A lysine stands in the middle of a short loop between two helices, flanked by serines and further lysines. This loop, with a neighbouring patch of acidic and hydrophobic side chains, forms the site at which a nanobody meets its target, a BTB domain-containing protein from Caenorhabditis nigoni. Every structure and outcome described here is a model's prediction, plausible but untested by experiment.

The target sequence is: MLYGESAIDDSTVEGILHIGDMYATPMVVRKCEEFLLEKSKKSAKKLLEMVARYNLENLKQKCMSEIKTVADIQAVLPSNVEDLDHQILAELFKKSISLH

The starting nanobody is: QVQLVESGGGLVQAGGSLRLSCAASGLTEDLNLMGWFRQAPGKEREFVAAIAYDGDANYADSVKGRFTISRDNSKNTQYLQMNSLKPEDTAVYYCAATRSIFGLTVESYDYWGQGTQVTVSS

A model of the two together, with the target as the first chain:
């Protein structure tokens, strides 16, 4: 039994998302992504980590749409860029070109 | 509406430390990033540091290793600990806040404090 929508918050969403992904429960994954899109206060770095881990396409598009400057991209790069998911790195690169 | 009030500025000798505070009030539940900018006389306002609601922090290269930003979400307050201060750190420091998940530039911030003077003497 899932708790109601009030049970999904920034402290619970990662655990619920992991379970929904593990048991291939698309409705649970979608509800978690909706929370992340509309109510989460997680940082850009954390949101992009979750995008990569759980393949959250709508959240990825939201994060990319909020990038306005090259400095915004620099803020989410790790010290070692090899630690960043390669698909996310490719998206950030394409965004950096379009900002010029 | 959000109001930001800075405190903690002052005069300090080079090598010294100061801790700035910024309290947010009003409709604060939408704020994601809080940060600090500074403006020296005759110069443009520049990014110093920012911290997301979840504690992820970013710093300008000129302050990395010397300044630490933190926040207490229960008090809607952020702090800037400034160590190893140099005369070039002398500026008016402004607290800023935004609902966006990105913000390393002045244009990204919706709300601003009045500023607090930090003066570092040699």
């Amino acid at each position: 039994m899932l708790y109601g929508e009030s049970a999904i918050d920034d402290s619970t969403v990662e655990g619920i998302l992991h379970i929904g992904d593990m048991y291939a429960t698309p409705m649970v994954v979608r509800k978690c992504e909706e929370f992340l899109l509309e109510k989460s206060k997680k940082s850009a770095k954390k949101l992009l980590e979750m995008v990569a881990r759980y393949n959250l396409e709508n959240l990825k598009q939201k994060c990319m749409s909020e990038i306005k400057t090259v400095a915004d991209i620099q803020a989410v790069l790790p010290s070692n860029v090899e630690d960043l998911d390669h698909q996310i790195l490719a998206e950030l690169f394409k965004k950096s070109i379009s900002l010029h | 509406q959000v109001q930001l009030v800075e405190s903690g500025g002052g005069l300090v000798q080079a090598g010294g430390s100061l801790r700035l505070s910024c309290a947010a009030s009003g409709l604060t539940e939408d704020l994601n990033l809080m940060g600090w900018f500074r403006q020296a006389p005759g110069k443009e306002r520049e990014f110093v540091a920012a911290i997301a609601y979840d504690g992820d922090a970013n710093y300008a290269d000129s302050v990395k290793g010397r300044f630490t930003i933190s926040r207490d979400n229960s008090k809607n307050t952020q702090y800037l600990q400034m160590n190893s201060l140099k005369p070039e750190d002398t500026a008016v420091y402004y607290c800023a806040a935004t609902r966006s998940i990105f913000g390393l530039t002045v244009e990204s911030y919706d709300y601003w404090g009045q500023g607090t003077q930090v003066t570092v003497s040699s």

Numbering runs sequentially along each chain, following no antibody scheme. The central lysine is the target's Lys41, met by the backbone of Glu29 in the nanobody's first binding loop, CDR1, and by Tyr53 in CDR2. Also in CDR2, Asp54 hydrogen-bonds to target Ser43 and Asp56 forms a salt bridge with target Lys45. CDR3 lays Ile101, Phe102 and Leu104 across the adjoining patch. All swaps are made in the nanobody, and each trial is built on and compared with the best design so far.

## Trial 1: positions 32 and 101

Predicted affinity following Asn32Asp and Ile101Tyr turns out lower. Beforehand, Asn32 in CDR1 only grazes the target's loop, while Ile101 rests against target Ala44, Leu47, Cys63 and Glu66. The variant cannot be placed reliably, so crowding by the larger tyrosine is only a conjecture.

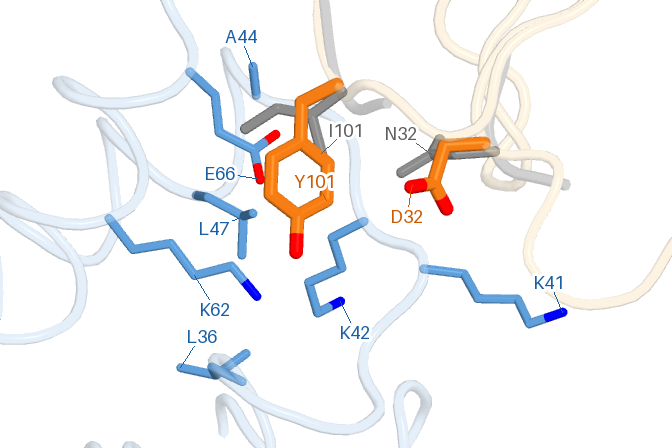
Ile101Tyr and Asn32Asp near target Lys41, Leu47 and Glu66, with old side chains gray, new ones orange and target residues blue. In every panel, a dashed line is a polar contact in that particular model; some don't hold up in repeat predictions, and the text doesn't count them.

## Trial 2: positions 52 and 58

Checked in silico, Ala52Ser with Asn58Leu looks like a downgrade. In CDR2, Ala52 lies against target Ser43 and Asn58 against target Ala75. Leucine might seem a natural partner for alanine, but the model finds no dependable arrangement, leaving the loss unexplained.

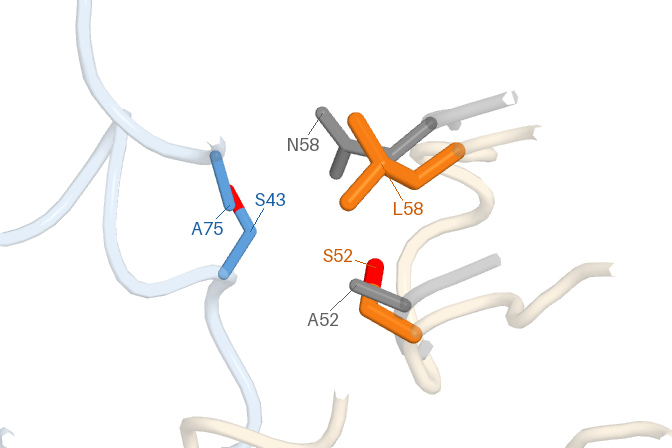
Ala52Ser and Asn58Leu with target Ser43 and Ala75.

## Trial 3: positions 32 and 102

For the Asn32Lys and Phe102Leu variant, modelled affinity improves. The longer Lys32 reaches the backbone of target Ser40 with a hydrogen bond. Leu102 keeps the phenylalanine's contacts with target Ile67, Asp72 and Val76 while giving up Ala44 and Glu66, so an aromatic ring seems dispensable. Either swap could supply the gain, and both are carried forward.

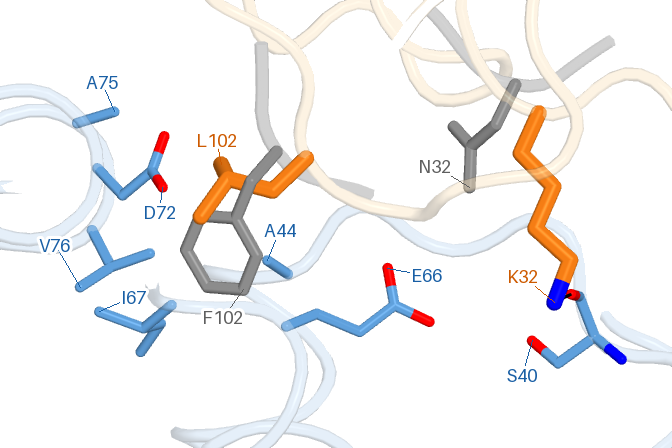
Phe102Leu and Asn32Lys with target Ser40, Ile67, Asp72 and Val76.

## Trial 4: positions 100 and 101

Computed affinity following Ser100Leu and Ile101Asn turns out much higher. In CDR3, Leu100 leans on target Glu66, which the serine scarcely reached. Asn101 keeps the isoleucine's contact with target Leu47 and adds hydrogen bonds to target Lys62 and the backbones of Ser40 and Lys42, while its own backbone pairs with that of target Ala44. Nearby, the nanobody's Leu102 gains a backbone hydrogen bond to target Glu66, and its Lys32 shifts from target Ser40 to Lys41, close to the like charge of Lys62.

An amide can both donate and accept hydrogen bonds, so asparagine plausibly satisfies polar groups that isoleucine merely covers. The swaps are not tested separately, and both are kept.

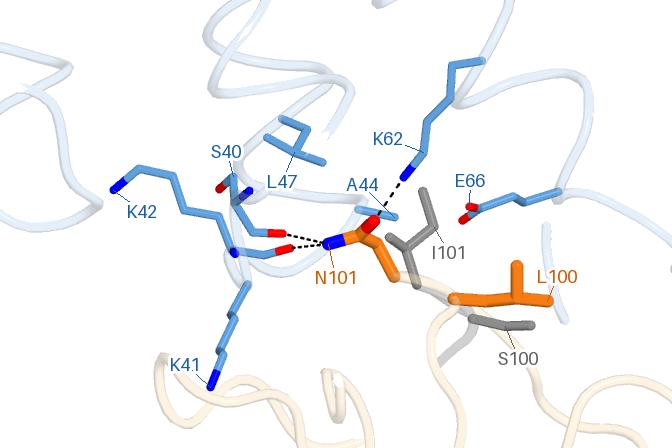
Ile101Asn and Ser100Leu with target Ser40, Lys42, Ala44, Lys62 and Glu66.

## Trial 5: position 56

In the model, Asp56Ser looks like a major downgrade. The short, neutral serine loses the salt bridge to target Lys45 and hardly reaches Ser43. The nanobody's Asp54 also loses part of its hold on that target serine, suggesting that the charge pair steadies this whole stretch of CDR2.

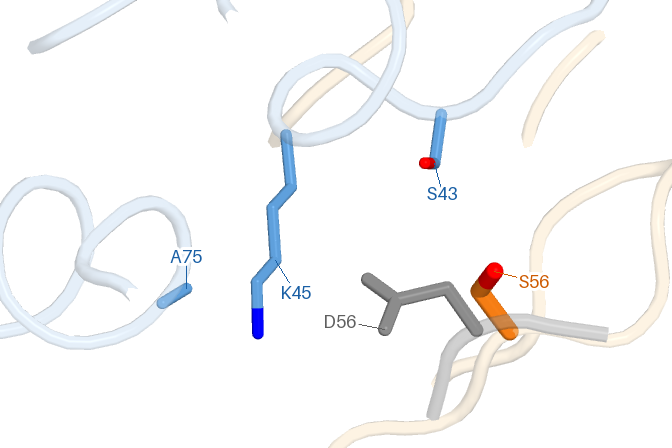
Asp56Ser with target Ser43 and Lys45.

## Trial 6: positions 52 and 56

With Ala52Thr and Asp56Glu, predicted affinity declines. Thr52 still meets target Ser43, but Glu56 makes no salt bridge, and the nanobody's Asp54 loses its hydrogen bonds to that serine. Added bulk at either position may push CDR2 out of register.

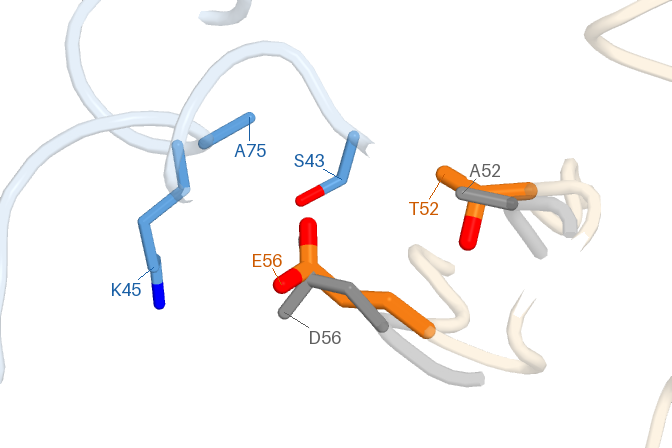
Asp56Glu and Ala52Thr with target Ser43, Lys45 and Ala75.

## Trial 7: positions 101 and 102

Expected affinity following Asn101Ile and Leu102Phe, which restore two starting residues, turns out much lower. Phe102 covers everything the leucine now touches, and target Cys63 besides. Ile101, however, forfeits the hydrogen bonds to target Ser40, Lys42, Ala44 and Lys62. Losing that network is the likelier cause, and the retained Leu100 does not make up the difference.

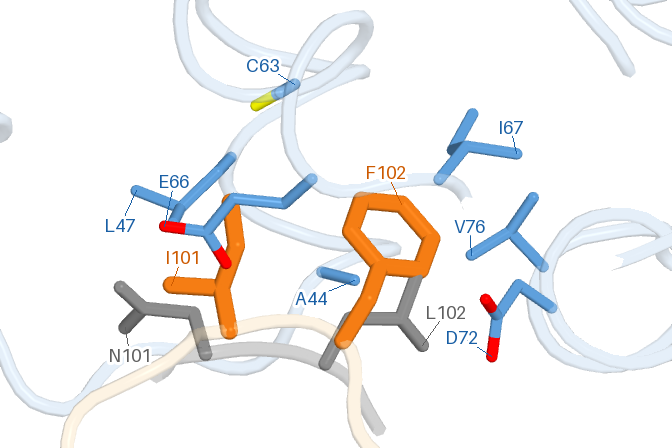
Asn101Ile and Leu102Phe with target Leu47, Cys63, Glu66 and Ile67.

## Trial 8: positions 56 and 102

By computation, Asp56Phe with Leu102Gly is a severe downgrade. No trustworthy complex emerges. Phenylalanine cannot replace the charge facing target Lys45, and glycine has no side chain to set against target Ile67 and Val76, so either swap could be responsible.

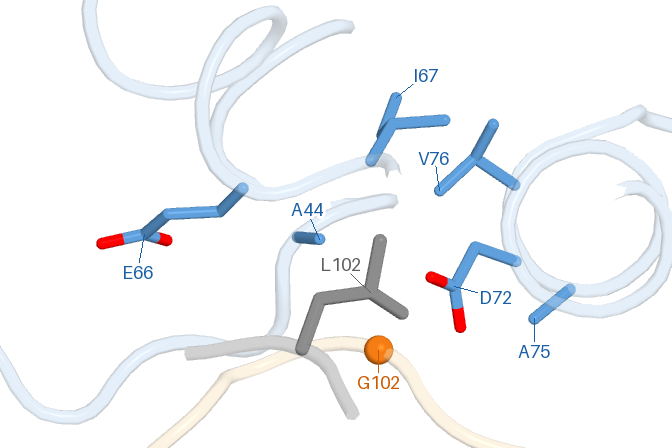
Leu102Gly with target Ala44, Ile67, Asp72 and Val76.

## Trial 9: positions 28 and 52

For the Thr28Arg and Ala52Gly variant, modelled affinity falls steeply. Thr28 in CDR1 only brushes target Lys41, Ala52 abuts target Ser43, and the placement of their replacements is uncertain. Arginine might be repelled by the lysine-rich loop, while glycine removes a methyl group and may loosen CDR2.

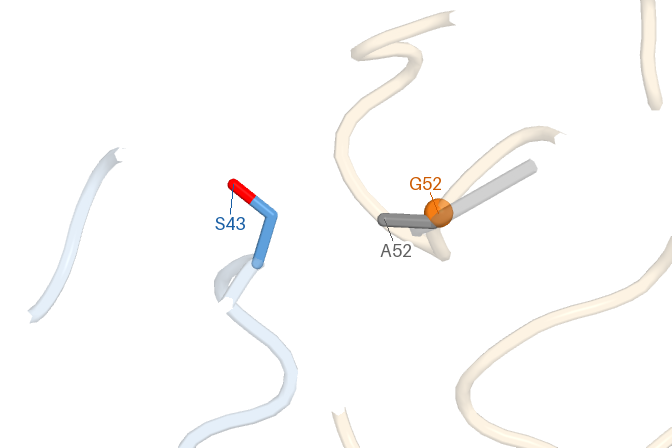
Ala52Gly with target Ser43.

## Trial 10: position 56

Predicted affinity following Asp56Glu alone turns out essentially unchanged. Glutamate preserves both the contact with target Ser43 and the salt bridge to Lys45, so charge appears to matter more than length. This points to Thr52, alone or in combination, as the difficulty in trial 6. The best design so far retains Asp56.

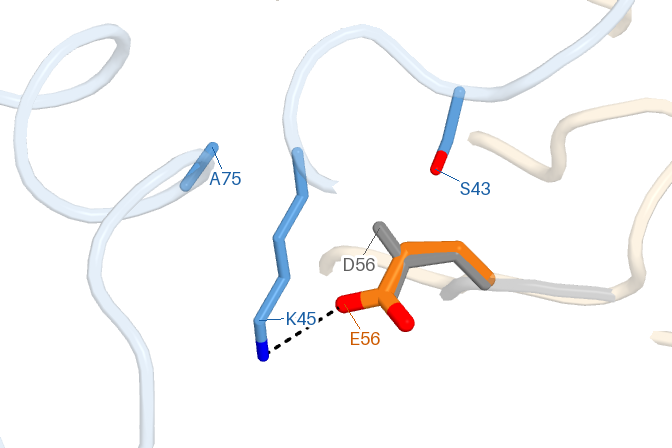
Asp56Glu with target Ser43 and Lys45.

## Trial 11: positions 54 and 104

Checked in silico, Asp54Gln with Leu104Tyr looks like a large step down. Asp54 normally grips both the side chain and backbone of target Ser43, while Leu104 lies over target Ala71 and Ala75 and bonds through its backbone to target Asp72. Both replacements are larger and may not fit, but the modelled complex is too uncertain to tell.

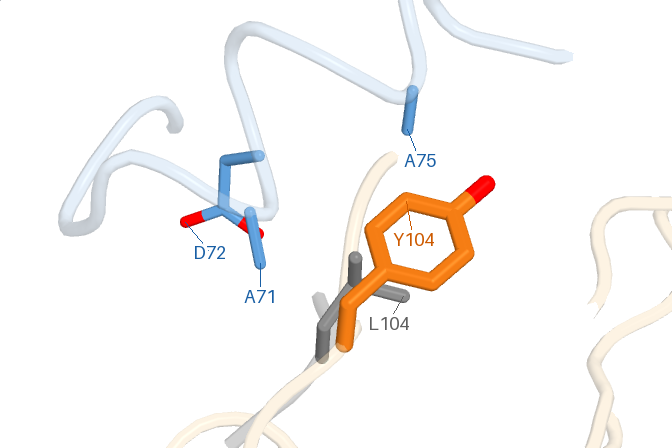
Leu104Tyr with target Ala71, Asp72 and Ala75.

## Trial 12: positions 28 and 32

With Thr28His and Lys32Asp, computed affinity declines sharply. His28 finds no lasting contact, Asp32 still lies against target Lys41, and the nanobody's Leu104 loses its backbone bond to target Asp72. Removing a positive charge near target Lys62 might have been expected to help, and the contacts do not readily explain so large a loss.

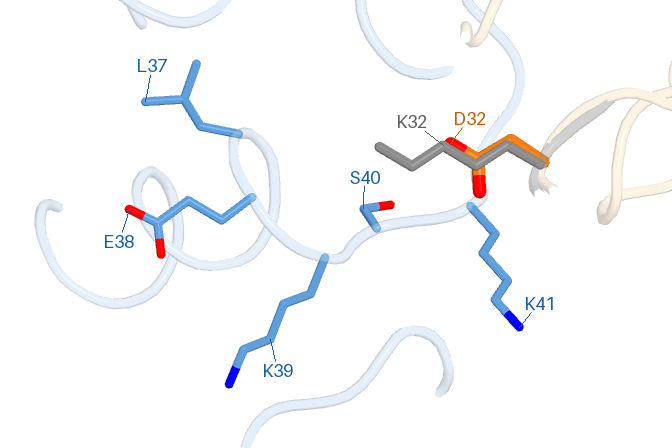
Lys32Asp with target Glu38, Lys39, Ser40 and Lys41.

## Trial 13: position 101

Modelled affinity following Asn101Gln turns out lower. Glutamine keeps the hydrogen bonds to target Ser40, Lys42, Lys62 and Glu66, but loses the backbone pairing with Ala44 and the contact with Leu47. The amide is the same, so its extra methylene probably prevents CDR3 from seating as closely.

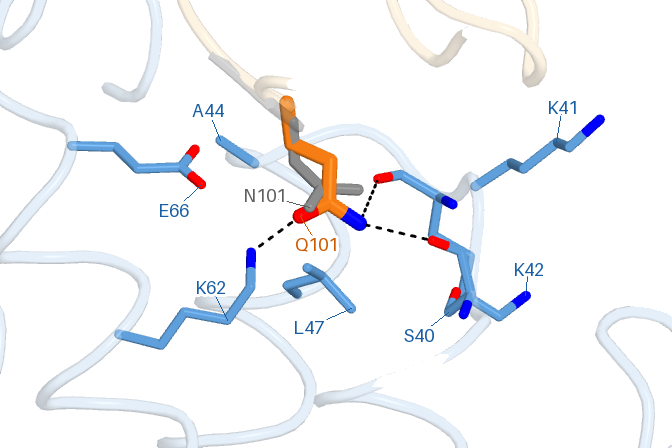
Asn101Gln with target Ser40, Lys42, Ala44, Leu47 and Lys62.

## Trial 14: positions 103 and 104

In the model, Gly103Arg with Leu104Pro looks like a major downgrade. Gly103 sits just within reach of target Asp72, to which the backbone of the nanobody's Leu104 bonds. The variant has no well-defined docking, but replacing a flexible glycine and introducing proline, which lacks a backbone NH, could each distort CDR3.

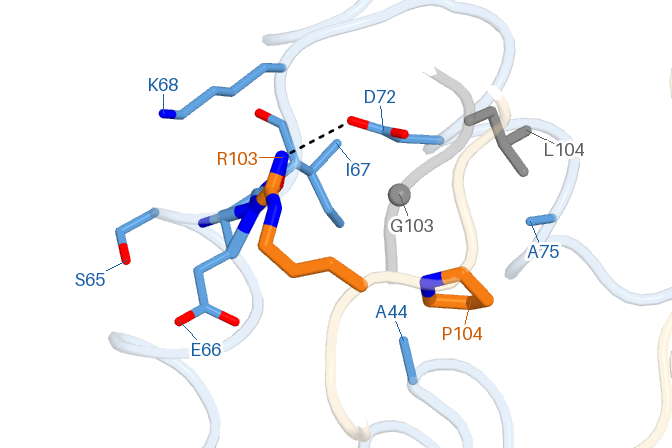
Gly103Arg and Leu104Pro with target Glu66, Lys68, Asp72 and Ala75.

## Trial 15: position 31

For the Leu31Ile variant, predicted affinity improves. This CDR1 residue only skims target Lys41 before and after the swap, so the contacts offer no explanation. The β-branched isoleucine may favor a useful loop shape. Ile31 joins the best design so far.

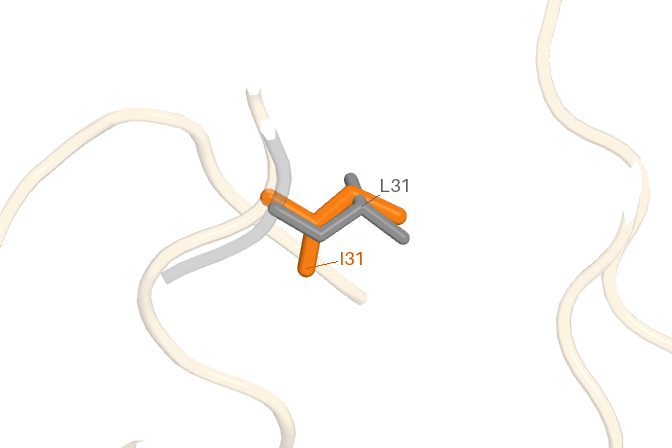
Leu31Ile, with no target residue near enough to be drawn.

## Trial 16: position 104

Expected affinity following Leu104Phe turns out much lower. Leucine at this stage touches target Ala71 and makes its backbone hydrogen bond to target Asp72. Phenylalanine spreads over both and Ala75 as well, but the hydrogen bond disappears. The ring seemingly buys wider contact at the cost of backbone position.

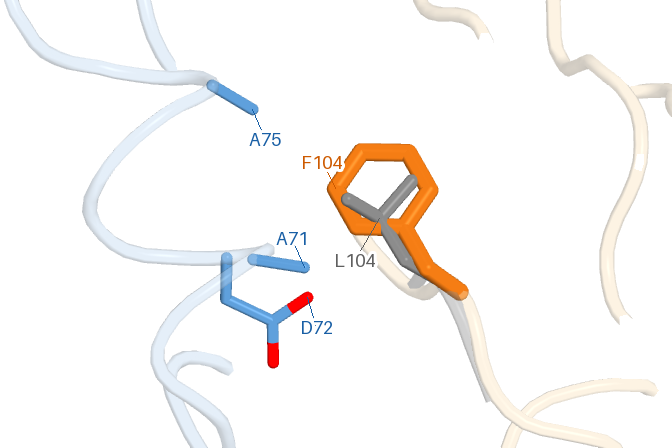
Leu104Phe with target Ala71, Asp72 and Ala75.

## Trial 17: positions 100 and 102

By computation, Leu100Ile with Leu102Pro is a severe downgrade. Both swaps loosen contact with target Glu66: Ile100 scarcely reaches it, and Pro102, though still on the hydrophobic patch, cannot donate the backbone hydrogen bond. Between them, the nanobody's Asn101 rearranges, losing its bond to target Ser40 and trading its backbone pairing with Ala44 for other contacts. These neighbours appear to work as a unit.

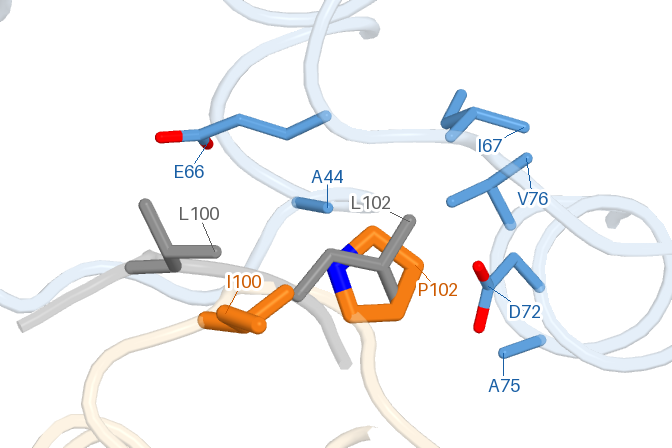
Leu102Pro and Leu100Ile with target Ala44, Glu66, Ile67 and Val76.

## Trial 18: positions 53 and 104

With Tyr53Phe and Leu104Phe, modelled affinity declines. Phe53 rests against target Lys41 as the tyrosine does, and Phe104 again lacks the bond to target Asp72. The loss is milder than with Leu104Phe alone, so Tyr53Phe may compensate in part, perhaps through a new hydrogen bond from the nanobody's Ile31 backbone to target Lys41.

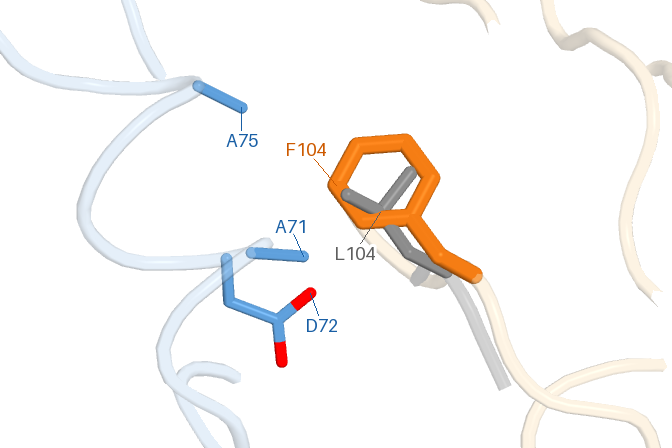
Leu104Phe beside target Ala71, Asp72 and Ala75.

## Trial 19: positions 56 and 104

Predicted affinity following Asp56Glu and Leu104Lys turns out much lower. Lys104 lies over target Ala71 and Ala75, but loses the backbone bond to target Asp72 and forms no salt bridge with it. Glu56 this time misses target Lys45. Since Asp56Glu alone is tolerated in trial 10, suspicion falls on the lysine or the combination.

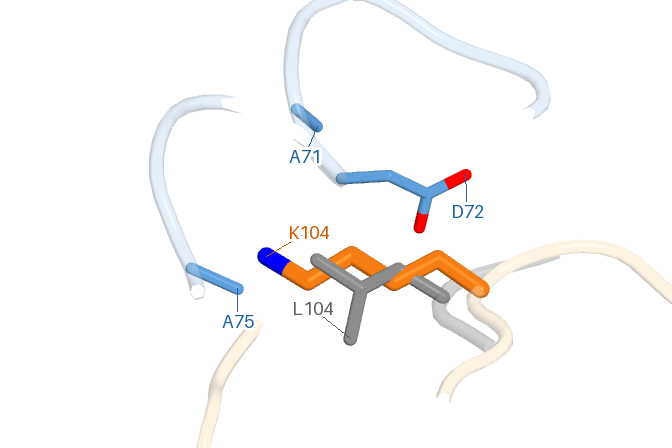
Leu104Lys with target Ala71, Asp72 and Ala75.

## The resulting design

The best design overall is that of trial 15, which carries Leu31Ile, Asn32Lys, Ser100Leu, Ile101Asn and Phe102Leu. Its interface is modelled with confidence, and it is predicted to bind far better than the starting nanobody.

Its sequence is: QVQLVESGGGLVQAGGSLRLSCAASGLTEDIKLMGWFRQAPGKEREFVAAIAYDGDANYADSVKGRFTISRDNSKNTQYLQMNSLKPEDTAVYYCAATRLNLGLTVESYDYWGQGTQVTVSS

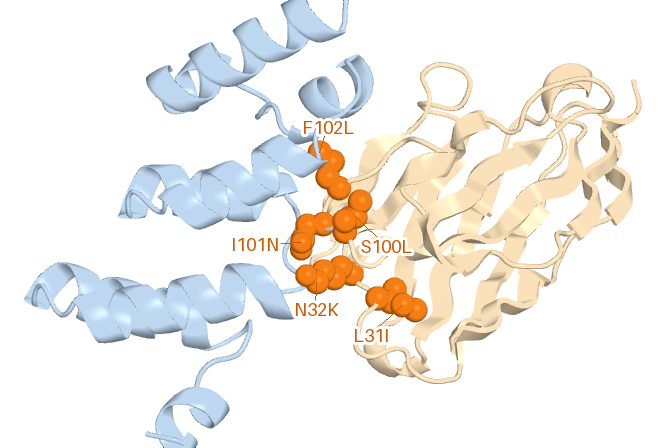
The whole final complex, with the target pale blue, the nanobody pale orange and the side chains that differ from the start as orange spheres.

The predictions favor a CDR3 that sets one short polar side chain among leucines. Asparagine at 101 bonds to the backbone of the target's loop and to its Lys62, and even glutamine is a poorer fit. Leucine at 100 covers target Glu66, leucine at 102 meets target Ile67 and Val76, and leucine at 104 rests on target Ala71. The backbone at 102 and 104 should stay free to bond with target Glu66 and Asp72.

In CDR2, the predictions favor an acid of either length at 56, facing target Lys45. They also support keeping alanine at 52 and aspartate at 54 around target Ser43, though that evidence comes from paired swaps. In CDR1 they favor isoleucine at 31 and, again from paired swaps, lysine at 32.

The changes to avoid, on the same computed evidence, are removing the charge at 56, lengthening or losing the amide at 101, placing an aromatic ring or lysine at 104, and introducing glycine at 102 or proline at 102 or 104. At this site, the model tends to reward well-placed hydrogen bonds more than additional surface contact.